Interviewer: The target is the chemotaxis protein CheY, or a CheY-like receiver domain, from Chitinophagaceae.

Its sequence: MQAKTACKKVIYWADDDIDDLELFREVLNEVAPEYELHQFFHGKLLLEHLEKLNGAGFPSLIILDMNMPVMDGRETLTQLQKEERYKTIPKVVFTTSDSEMDKMFCDWMHTEMLTKPYTYESLEQVLLKMLSYCKE

The starting antibody Fv: VH: QVQLQESGPGLVKPSQTLSLTCTVSAYSITGTDYWNWIRQHPGKGLEWIGYILGRENTVYNPSLKSRVTISRDTSKNQFSLKLSSVTAADTAVYYCARLSSKDKSFSWGQGTTLTVSS VL: DIQMTQSPSSLSASVGDRVTITCRASQNIDNYLAWYQQKPGKVPKPLIYSASSLQSGVPSRFSGSGSGTDFTLTISSLQPEDVATYFCHQLYSFPFTFGAGTKLELK

In silico complex, binder last:
């Protein structure tokens, strides 16, 4: 059962090491202060959290890095898409990878793959694109 | 450096609800960190109780799930533990703790002893 | 639940000794292990994260090693202020679990 989140929307981000996390938070607060960003160290913790979640609804968006230890983004996305209750959660892969195999995998999974930015201007544009995938 | 301070009644009677509050200083409880409760029983090891992430996303230790509620009050920069139907087995030192995504380790509060006794 | 087994439960050592404490996980936890130092009447202090990364402000005589299931905390040259109980815990899977601790005493 999905709980209604009347005041704040949440974004989950599974990534072992988020470079520029504070910059992401700053830009997010500027462009969409109604969102909270929650990091998970790896895909296994993300999935276990969703399974054990009490009271709150699912996130508006899940961001996955492709190259994580324990359970990489490929495995995590596969598990999320197998579960009917998780299938409807919008997902985006956000990674430094430019592998054609990863691009083909994401396309097959009907999931956008975005490249991590190197500048503030690029970061804002990427964040706005990610927010366009968020479910109300 | 973040500082955490537990407060609570010290003594609770059996079958009552234990209620503890953690006050956080020098850091906002909003954001990406996990706000945990952990307890240490007399002569025994540490037991993770659960955490709150964001406004109301909680995960509890299955051993305590039916009796535990963790909540936060962002206006006071506090988060709280309620443990219902306590028994003598719930006597412990209770710690609040921040789990930082960057450090991947707990920053511990001061701890508060809670005794369940008639 | 992932069980964390520490050994030894206690040990005595002299100033200058090399001290080794081990922690074994009941299943693979990769490098999601942290070490803590707790002195009597004090709160636990983080020493090591990600199995081998030294926390800021922790003396370089402390080091961690291992991955998977077997982990080691080493104090290269014991100092009097290192008398404490040392705990490990895993951040791999819920519920988070702790070792029972190793009590280190001087001499």
């Amino acid at each position: 059962m999905q709980a209604k989140t009347a005041c704040k929307k949440v974004i989950y981000w599974a990534d072992d090491d988020i470079d520029d996390l504070e910059l992401f938070r700053e830009v997010l607060n500027e462009v969409a202060p109604e969102y909270e960003l929650h990091q998970f160290f790896h895909g296994k913790l993300l999935l276990e959290h969703l399974e054990k979640l009490n009271g709150a609804g699912f996130p508006s968006l899940i961001i996955l890095d492709m190259n994580m230890p324990v359970m990489d983004g490929r495995e995590t996305l596969t598990q999320l898409q197998k579960e009917e209750r998780y299938k409807t959660i919008p997902k985006v892969v956000f990674t430094t990878s430019d592998s054609e195999m990863d691009k083909m995998f994401c396309d097959w999974m009907h999931t956008e793959m975005l490249t991590k930015p190197y500048t503030y201007e690029s970061l804002e544009q990427v964040l706005l694109k990610m927010l366009s995938y968020c479910k109300e | 450096q973040v500082q955490l301070q537990e407060s609570g009644p010290g003594l609770v009677k059996p079958s009552q609800t234990l209620s503890l509050t953690c006050t956080v200083s020098a850091y906002s409880i909003t954001g990406t960190d996990y706000w945990n409760w952990i307890r240490q029983h007399p002569g025994k090891g540490l037991e993770w109780i659960g955490y709150i992430l964001g406004r109301e996303n909680t995960v509890y230790n299955p051993s305590l799930k039916s009796r535990v509620t963790i909540s936060r009050d962002t206006s006071k920069n506090q988060f709280s533990l309620k443990l219902s139907s306590v028994t003598a087995a719930d006597t412990a030192v209770y710690y609040c703790a921040r789990l930082s995504s960057k450090d991947k380790s707990f920053s511990w509060g001061q701890g508060t002893t809670l005794t369940v006794s008639s | 639940d992932i069980q964390m087994t520490q050994s030894p439960s206690s040990l005595s050592a002299s100033v200058g000794d090399r001290v080794t404490i081990t922690c074994r996980a009941s299943q693979n936890i990769d490098n999601y292990l942290a070490w803590y130092q707790q002195k009597p009447g004090k709160v636990p202090k983080p020493l090591i994260y990600s199995a081998s990364s030294l926390q800021s402000g922790v003396p370089s005589r402390f080091s961690g090693s291992g991955s998977g299931t077997d982990f080691t905390l080493t104090i290269s040259s014991l100092q009097p202020e290192d008398v404490a109980t040392y705990f490990c815990h895993q951040l791999y899977s819920f519920p988070f679990t702790f070792g029972a601790g190793t009590k280190l005493e001087l001499k």

Designer: Every structure and outcome here is a computed prediction, and nothing is measured experimentally.

Interviewer: Numbering each chain sequentially, what does heavy Y34I + light S93H do?

Designer: The modelled interface deteriorates sharply. Heavy Y34 hydrogen-bonds to the backbone of target Q39, and light S93 to target E48. Isoleucine cannot make the first bond, and histidine may be too bulky for the second. The variant has no reliable placement, so its contacts are unknown.

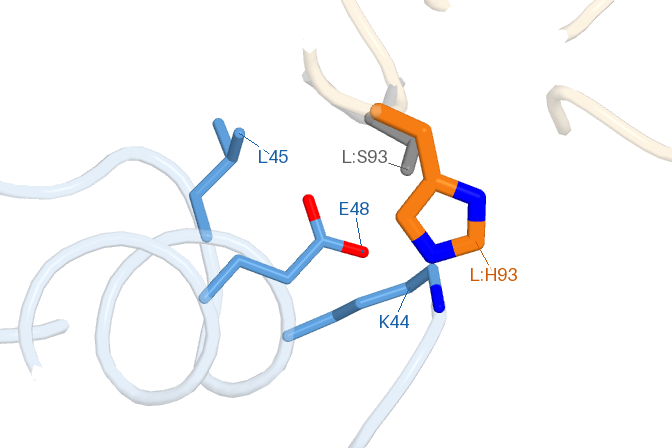
Light S93H overlaid on the incumbent's pose near target K44, L45 and E48, with the old side chain gray, the new orange and the target blue. Each close-up shows one of several predicted models, with close polar atoms joined by dashes; the text counts only contacts that most of the models share.

Interviewer: What about heavy L53F + light F96L?

Designer: That is predicted to impair binding severely. Heavy L53 nestles against target H38, F40 and H49, while light F96 rests on target L45. The variant finds no convincing position. Both sites stay hydrophobic, so shape may be the problem, with crowding at one or a gap at the other.

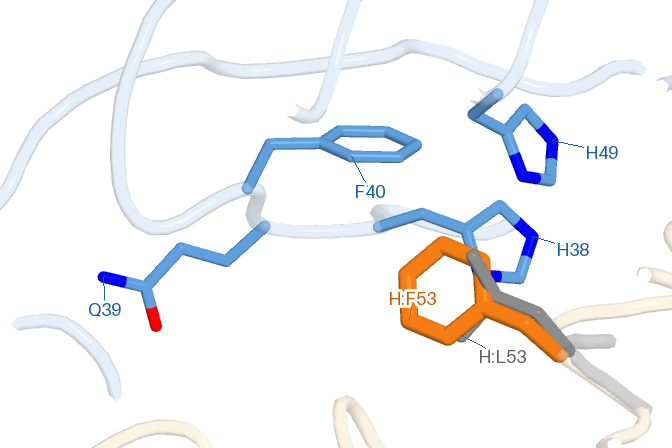
Heavy L53F superimposed on the incumbent's pose beside target H38, F40 and H49.

Interviewer: And heavy Y34R + heavy R55E?

Designer: The modelled interface deteriorates badly, leaving the docking uncertain. Heavy R55 only grazes target C7, K8 and E36, whereas heavy Y34 bonds to the target's backbone. I suspect the loss of that ring and hydroxyl, but the mutations are not separated.

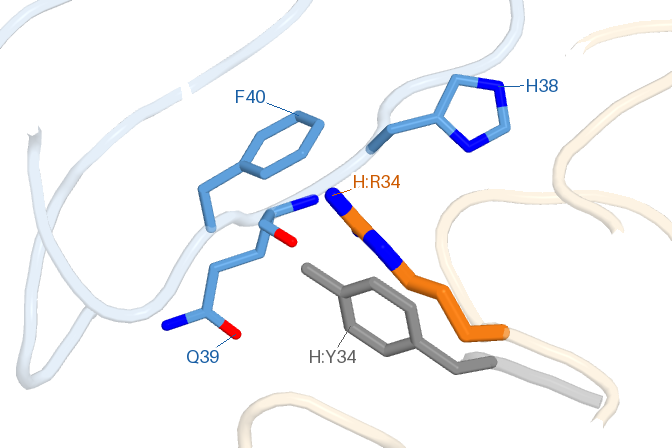
Heavy Y34R placed on the incumbent's pose near target H38, Q39 and F40.

Interviewer: In heavy CDR3, how does L99I + S101M fare?

Designer: Predicted binding is greatly impaired, with no dependable pose. Both original residues touch target F41, and heavy S101 also meets target Q39. Moving a branch point and lengthening a small side chain could each disturb the fit around that aromatic ring.

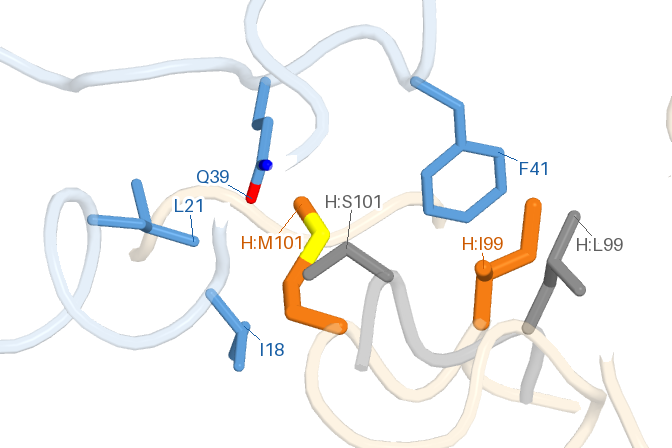
Heavy L99I + S101M with target I18, L21, Q39 and F41.

Interviewer: What happens with light L91G + S93N?

Designer: The modelled interface deteriorates heavily and cannot be placed with confidence. Light L91 brushes target F41, H42 and L45. Glycine might loosen this CDR3 loop, while asparagine could misalign the bond light S93 makes to target E48.

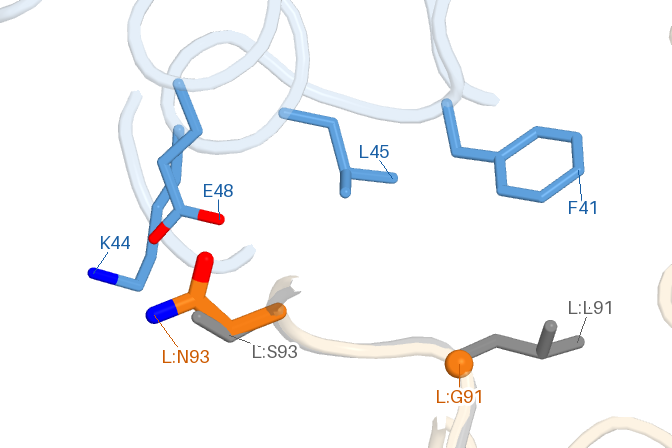
Light L91G + S93N overlaid on the incumbent's pose near target F41, K44, L45 and E48.

Interviewer: And heavy S101A alone?

Designer: It is predicted to impair binding drastically, and no trustworthy pose remains. Only a hydroxyl is removed, next to target Q39 and F41. Since the methionine variant also fares poorly, I infer that this spot suits a small polar group.

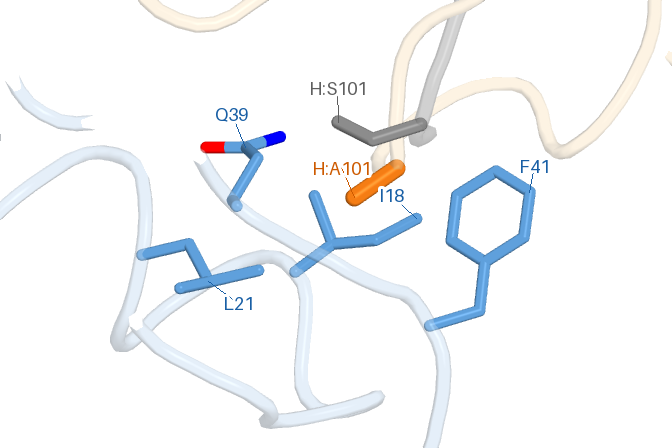
Heavy S101A with target I18, L21, Q39 and F41.

Interviewer: What does light Y32W do?

Designer: The modelled interface deteriorates steeply, with no clear docking. This CDR1 tyrosine lies against target F41, H42, P69 and V70. Tryptophan is aromatic too, but its larger ring system may not fit among them.

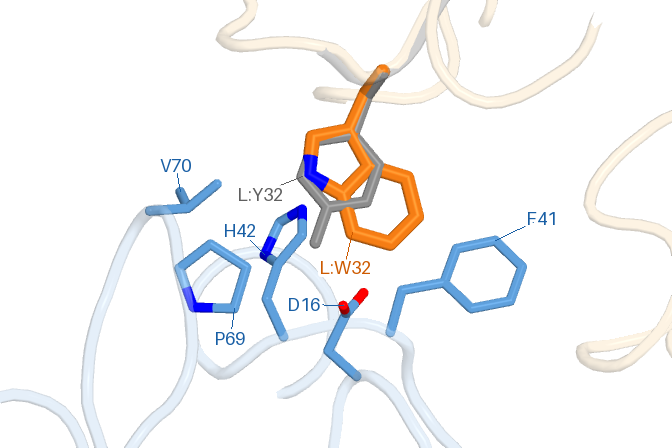
Light Y32W laid over the incumbent's pose near target F41, H42, P69 and V70.

Interviewer: How about heavy E56D + light Y32F?

Designer: Predicted binding is essentially unchanged, so the incumbent stays. Light F32 keeps target H42, P69 and V70 but loses F41. Heavy E56 skims target T5, N54 and A56, and the shorter aspartate skims only N54. A ring of tyrosine's size appears sufficient here, even without the hydroxyl.

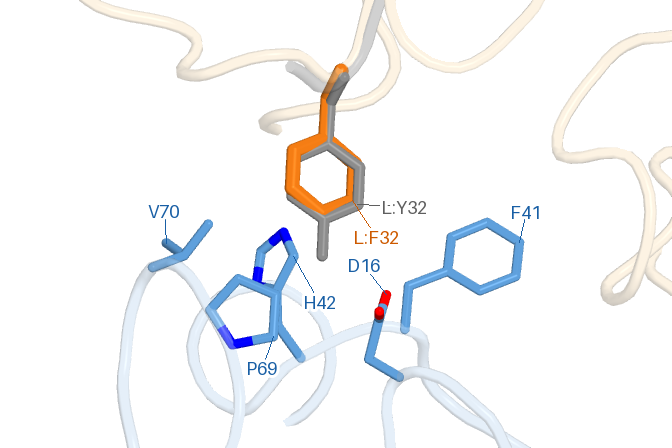
Light Y32F beside target F41, H42, P69 and V70.

Interviewer: What comes of heavy G31S + heavy N57Y?

Designer: A large deterioration of the modelled interface, with no credible pose. Heavy G31, in CDR1, sits lightly against target R25, L37 and H38, where a side chain might intrude. Heavy N57, in CDR2, hydrogen-bonds to target Y12 and touches target L53, an arrangement a bulky ring could disrupt.

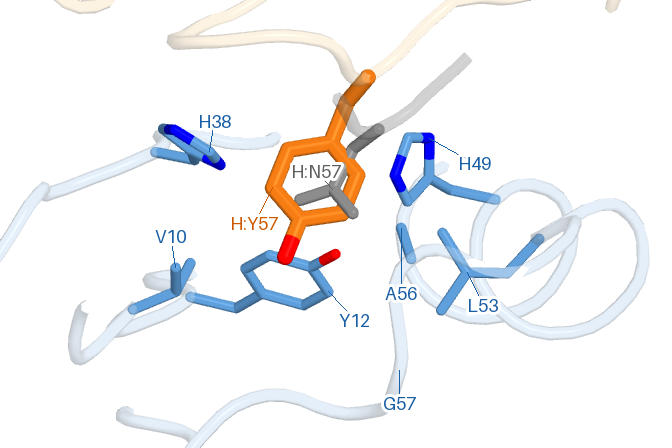
Heavy N57Y among target V10, Y12, H38, H49 and L53.

Interviewer: And heavy Y60L + light Y92V?

Designer: The modelled interface improves greatly, and this becomes the incumbent. Light V92 keeps tyrosine's contacts with target K44 and V70 and its backbone bond to target H42, while light Y32 gains a bond to the backbone of target F41. Heavy L60 has less contact with target N54, and heavy T58 loses a bond to that residue. Compact valine may let the light chain settle better, though this round cannot assign the credit.

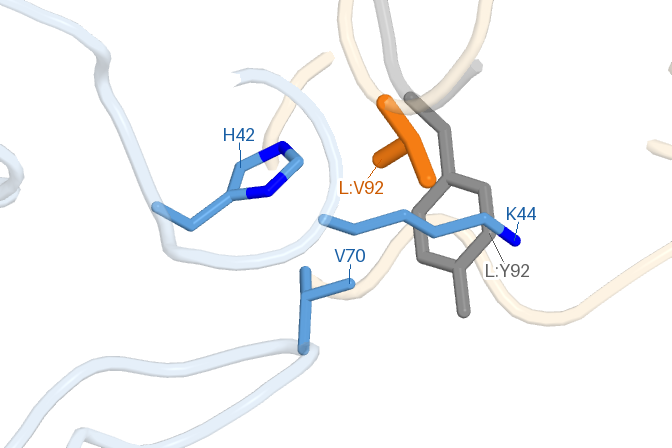
Light Y92V with target H42, K44 and V70.

Interviewer: What about heavy R55E + heavy L60Y, which restores that tyrosine?

Designer: The pair is predicted to improve binding and is carried forward. Heavy Y60 lies against target N54 again, although heavy L53 loses target H49. Heavy R55 grazes target C7 and K8, while glutamate makes no lasting contact. Removing a positive charge near that lysine could help, as could the restored ring. The result also supports suspecting heavy Y34R in the earlier pairing.

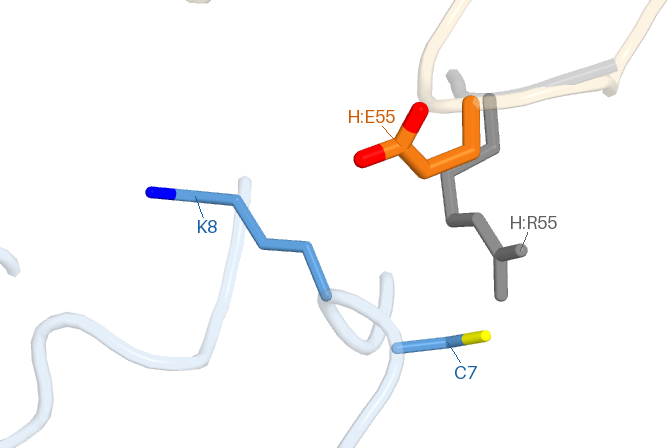
Heavy R55E near target C7 and K8.

Interviewer: How does light F94L fare?

Designer: The modelled interface improves, giving a new incumbent. Like phenylalanine, leucine touches target L45, E48, H49 and K52 and keeps the backbone bond to E48. Heavy L53 regains target H49 and heavy N57 reaches target V10, while heavy T32 loses target R25. The smaller hydrophobic side chain probably seats more easily against this helix.

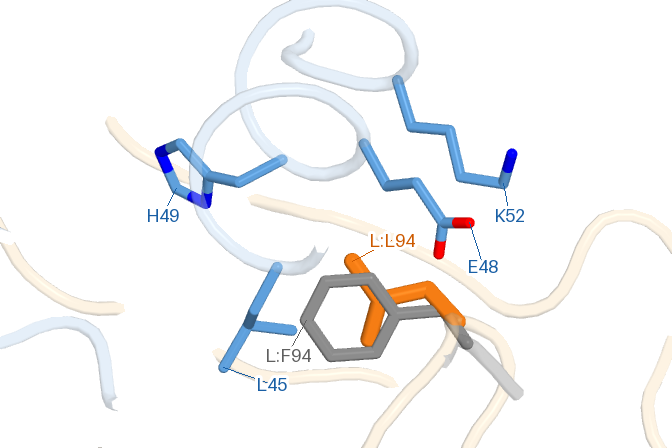
Light F94L against target L45, E48, H49 and K52.

Interviewer: And light Y32R + light S93D?

Designer: They are predicted to impair binding severely, and the placement becomes unreliable. Arginine removes the ring lying against target F41, H42, P69 and V70. Aspartate puts a negative charge where serine bonds to the negative target E48. Either could be responsible.

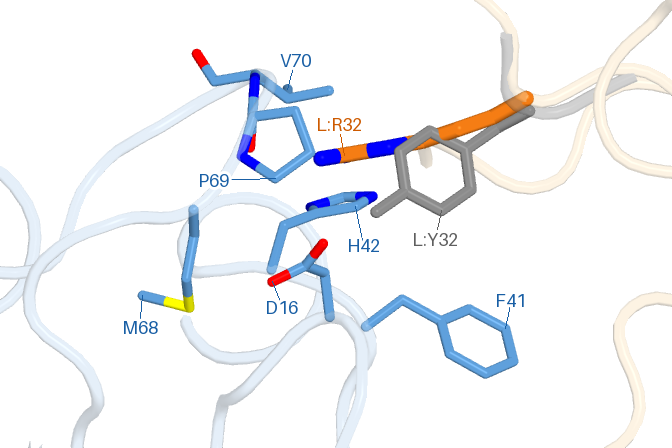
Light Y32R superimposed on the incumbent's pose near target F41, H42, P69 and V70.

Interviewer: What does heavy G54N do?

Designer: The modelled interface holds about level, and the mutation is not kept. Glycine makes glancing contact with target V10, E36 and H38, whereas asparagine bonds to the backbone of target K8. Heavy N57 gains packing against target Y12, but heavy L53 loses target F40. The gains and the loss may cancel.

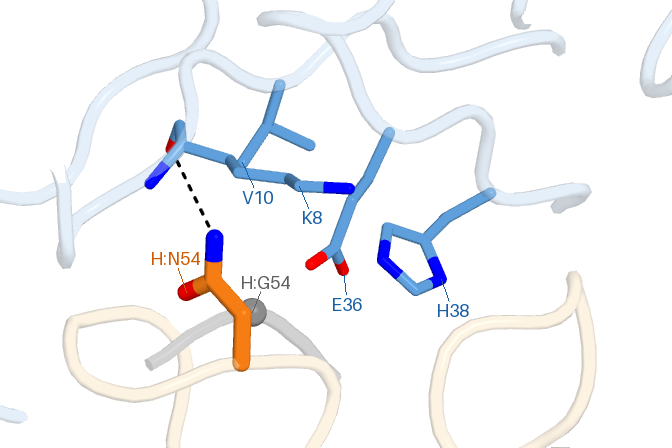
Heavy G54N with target K8, V10, E36 and H38.

Interviewer: And heavy V59Y + light S93Y?

Designer: The modelled interface deteriorates greatly, and the antibody shifts. Heavy Y59 still touches target H49 and K52, but light Y93 trades the bond to target E48 for contact with target K44 and V70. Heavy Y34 moves from target F40 to F41, heavy L53 loses target H49, and heavy T30 loses target E36. New bonds from heavy E55 and N57 to target E36 and H38, respectively, apparently do not compensate. The added bulk may displace the loops.

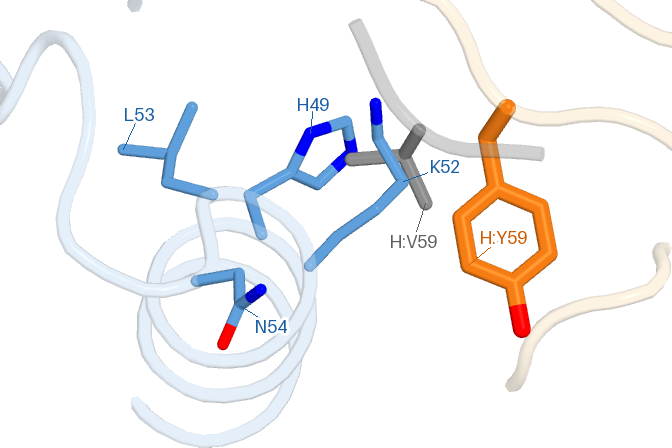
Heavy V59Y beside target H49, K52, L53 and N54.

Interviewer: Which design comes out best?

Designer: The one carrying heavy R55E + light Y92V + light F94L. Its modelled interface is confident and greatly improved over the start.

Its sequence: VH: QVQLQESGPGLVKPSQTLSLTCTVSAYSITGTDYWNWIRQHPGKGLEWIGYILGEENTVYNPSLKSRVTISRDTSKNQFSLKLSSVTAADTAVYYCARLSSKDKSFSWGQGTTLTVSS VL: DIQMTQSPSSLSASVGDRVTITCRASQNIDNYLAWYQQKPGKVPKPLIYSASSLQSGVPSRFSGSGSGTDFTLTISSLQPEDVATYFCHQLVSLPFTFGAGTKLELK

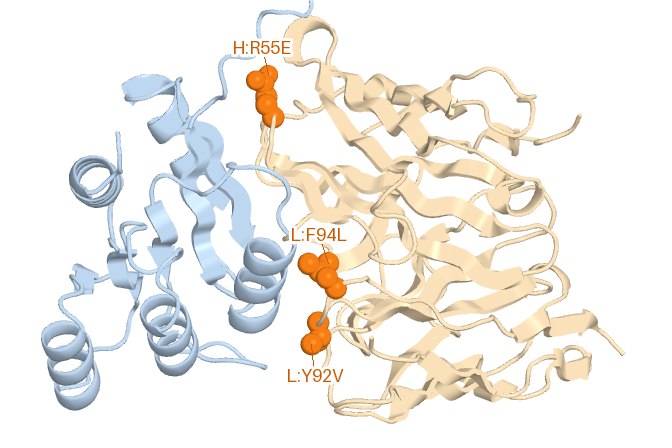
The final complex, with the target pale blue, the antibody pale orange and the side chains that differ from the start as orange spheres.

Interviewer: What does this target want from a binder?

Designer: The predictions favor a close fit around target F41, supplied by heavy L99, S101 and K104 and light Y32 and L91. Heavy 101 suits serine, which bonds to target Q39 in the final model. Light 32 suits a tyrosine-sized ring.

Along the target helix from K44 to K52, they favor modest hydrophobic side chains: leucine at light 94 and, less certainly, valine at light 92. Between them, light S93 bonds to target E48, with light F96 nearby covering target L45.

On the target's strands, heavy Y34 bonds to the Q39 backbone, heavy N57 bonds to Y12, heavy L53 covers H38 and F40, and heavy framework R72 forms a salt bridge with E36. Heavy Y51 bonds to target H49, and heavy T58 and Y60 hold target N54. Heavy 54 to 56 appear more tolerant.

The predictions argue against tryptophan at light 32 and alanine at heavy 101. They also discourage replacing heavy Y34 or light S93, or adding bulk at heavy 53, 57 or 59, though that evidence comes only from paired mutations.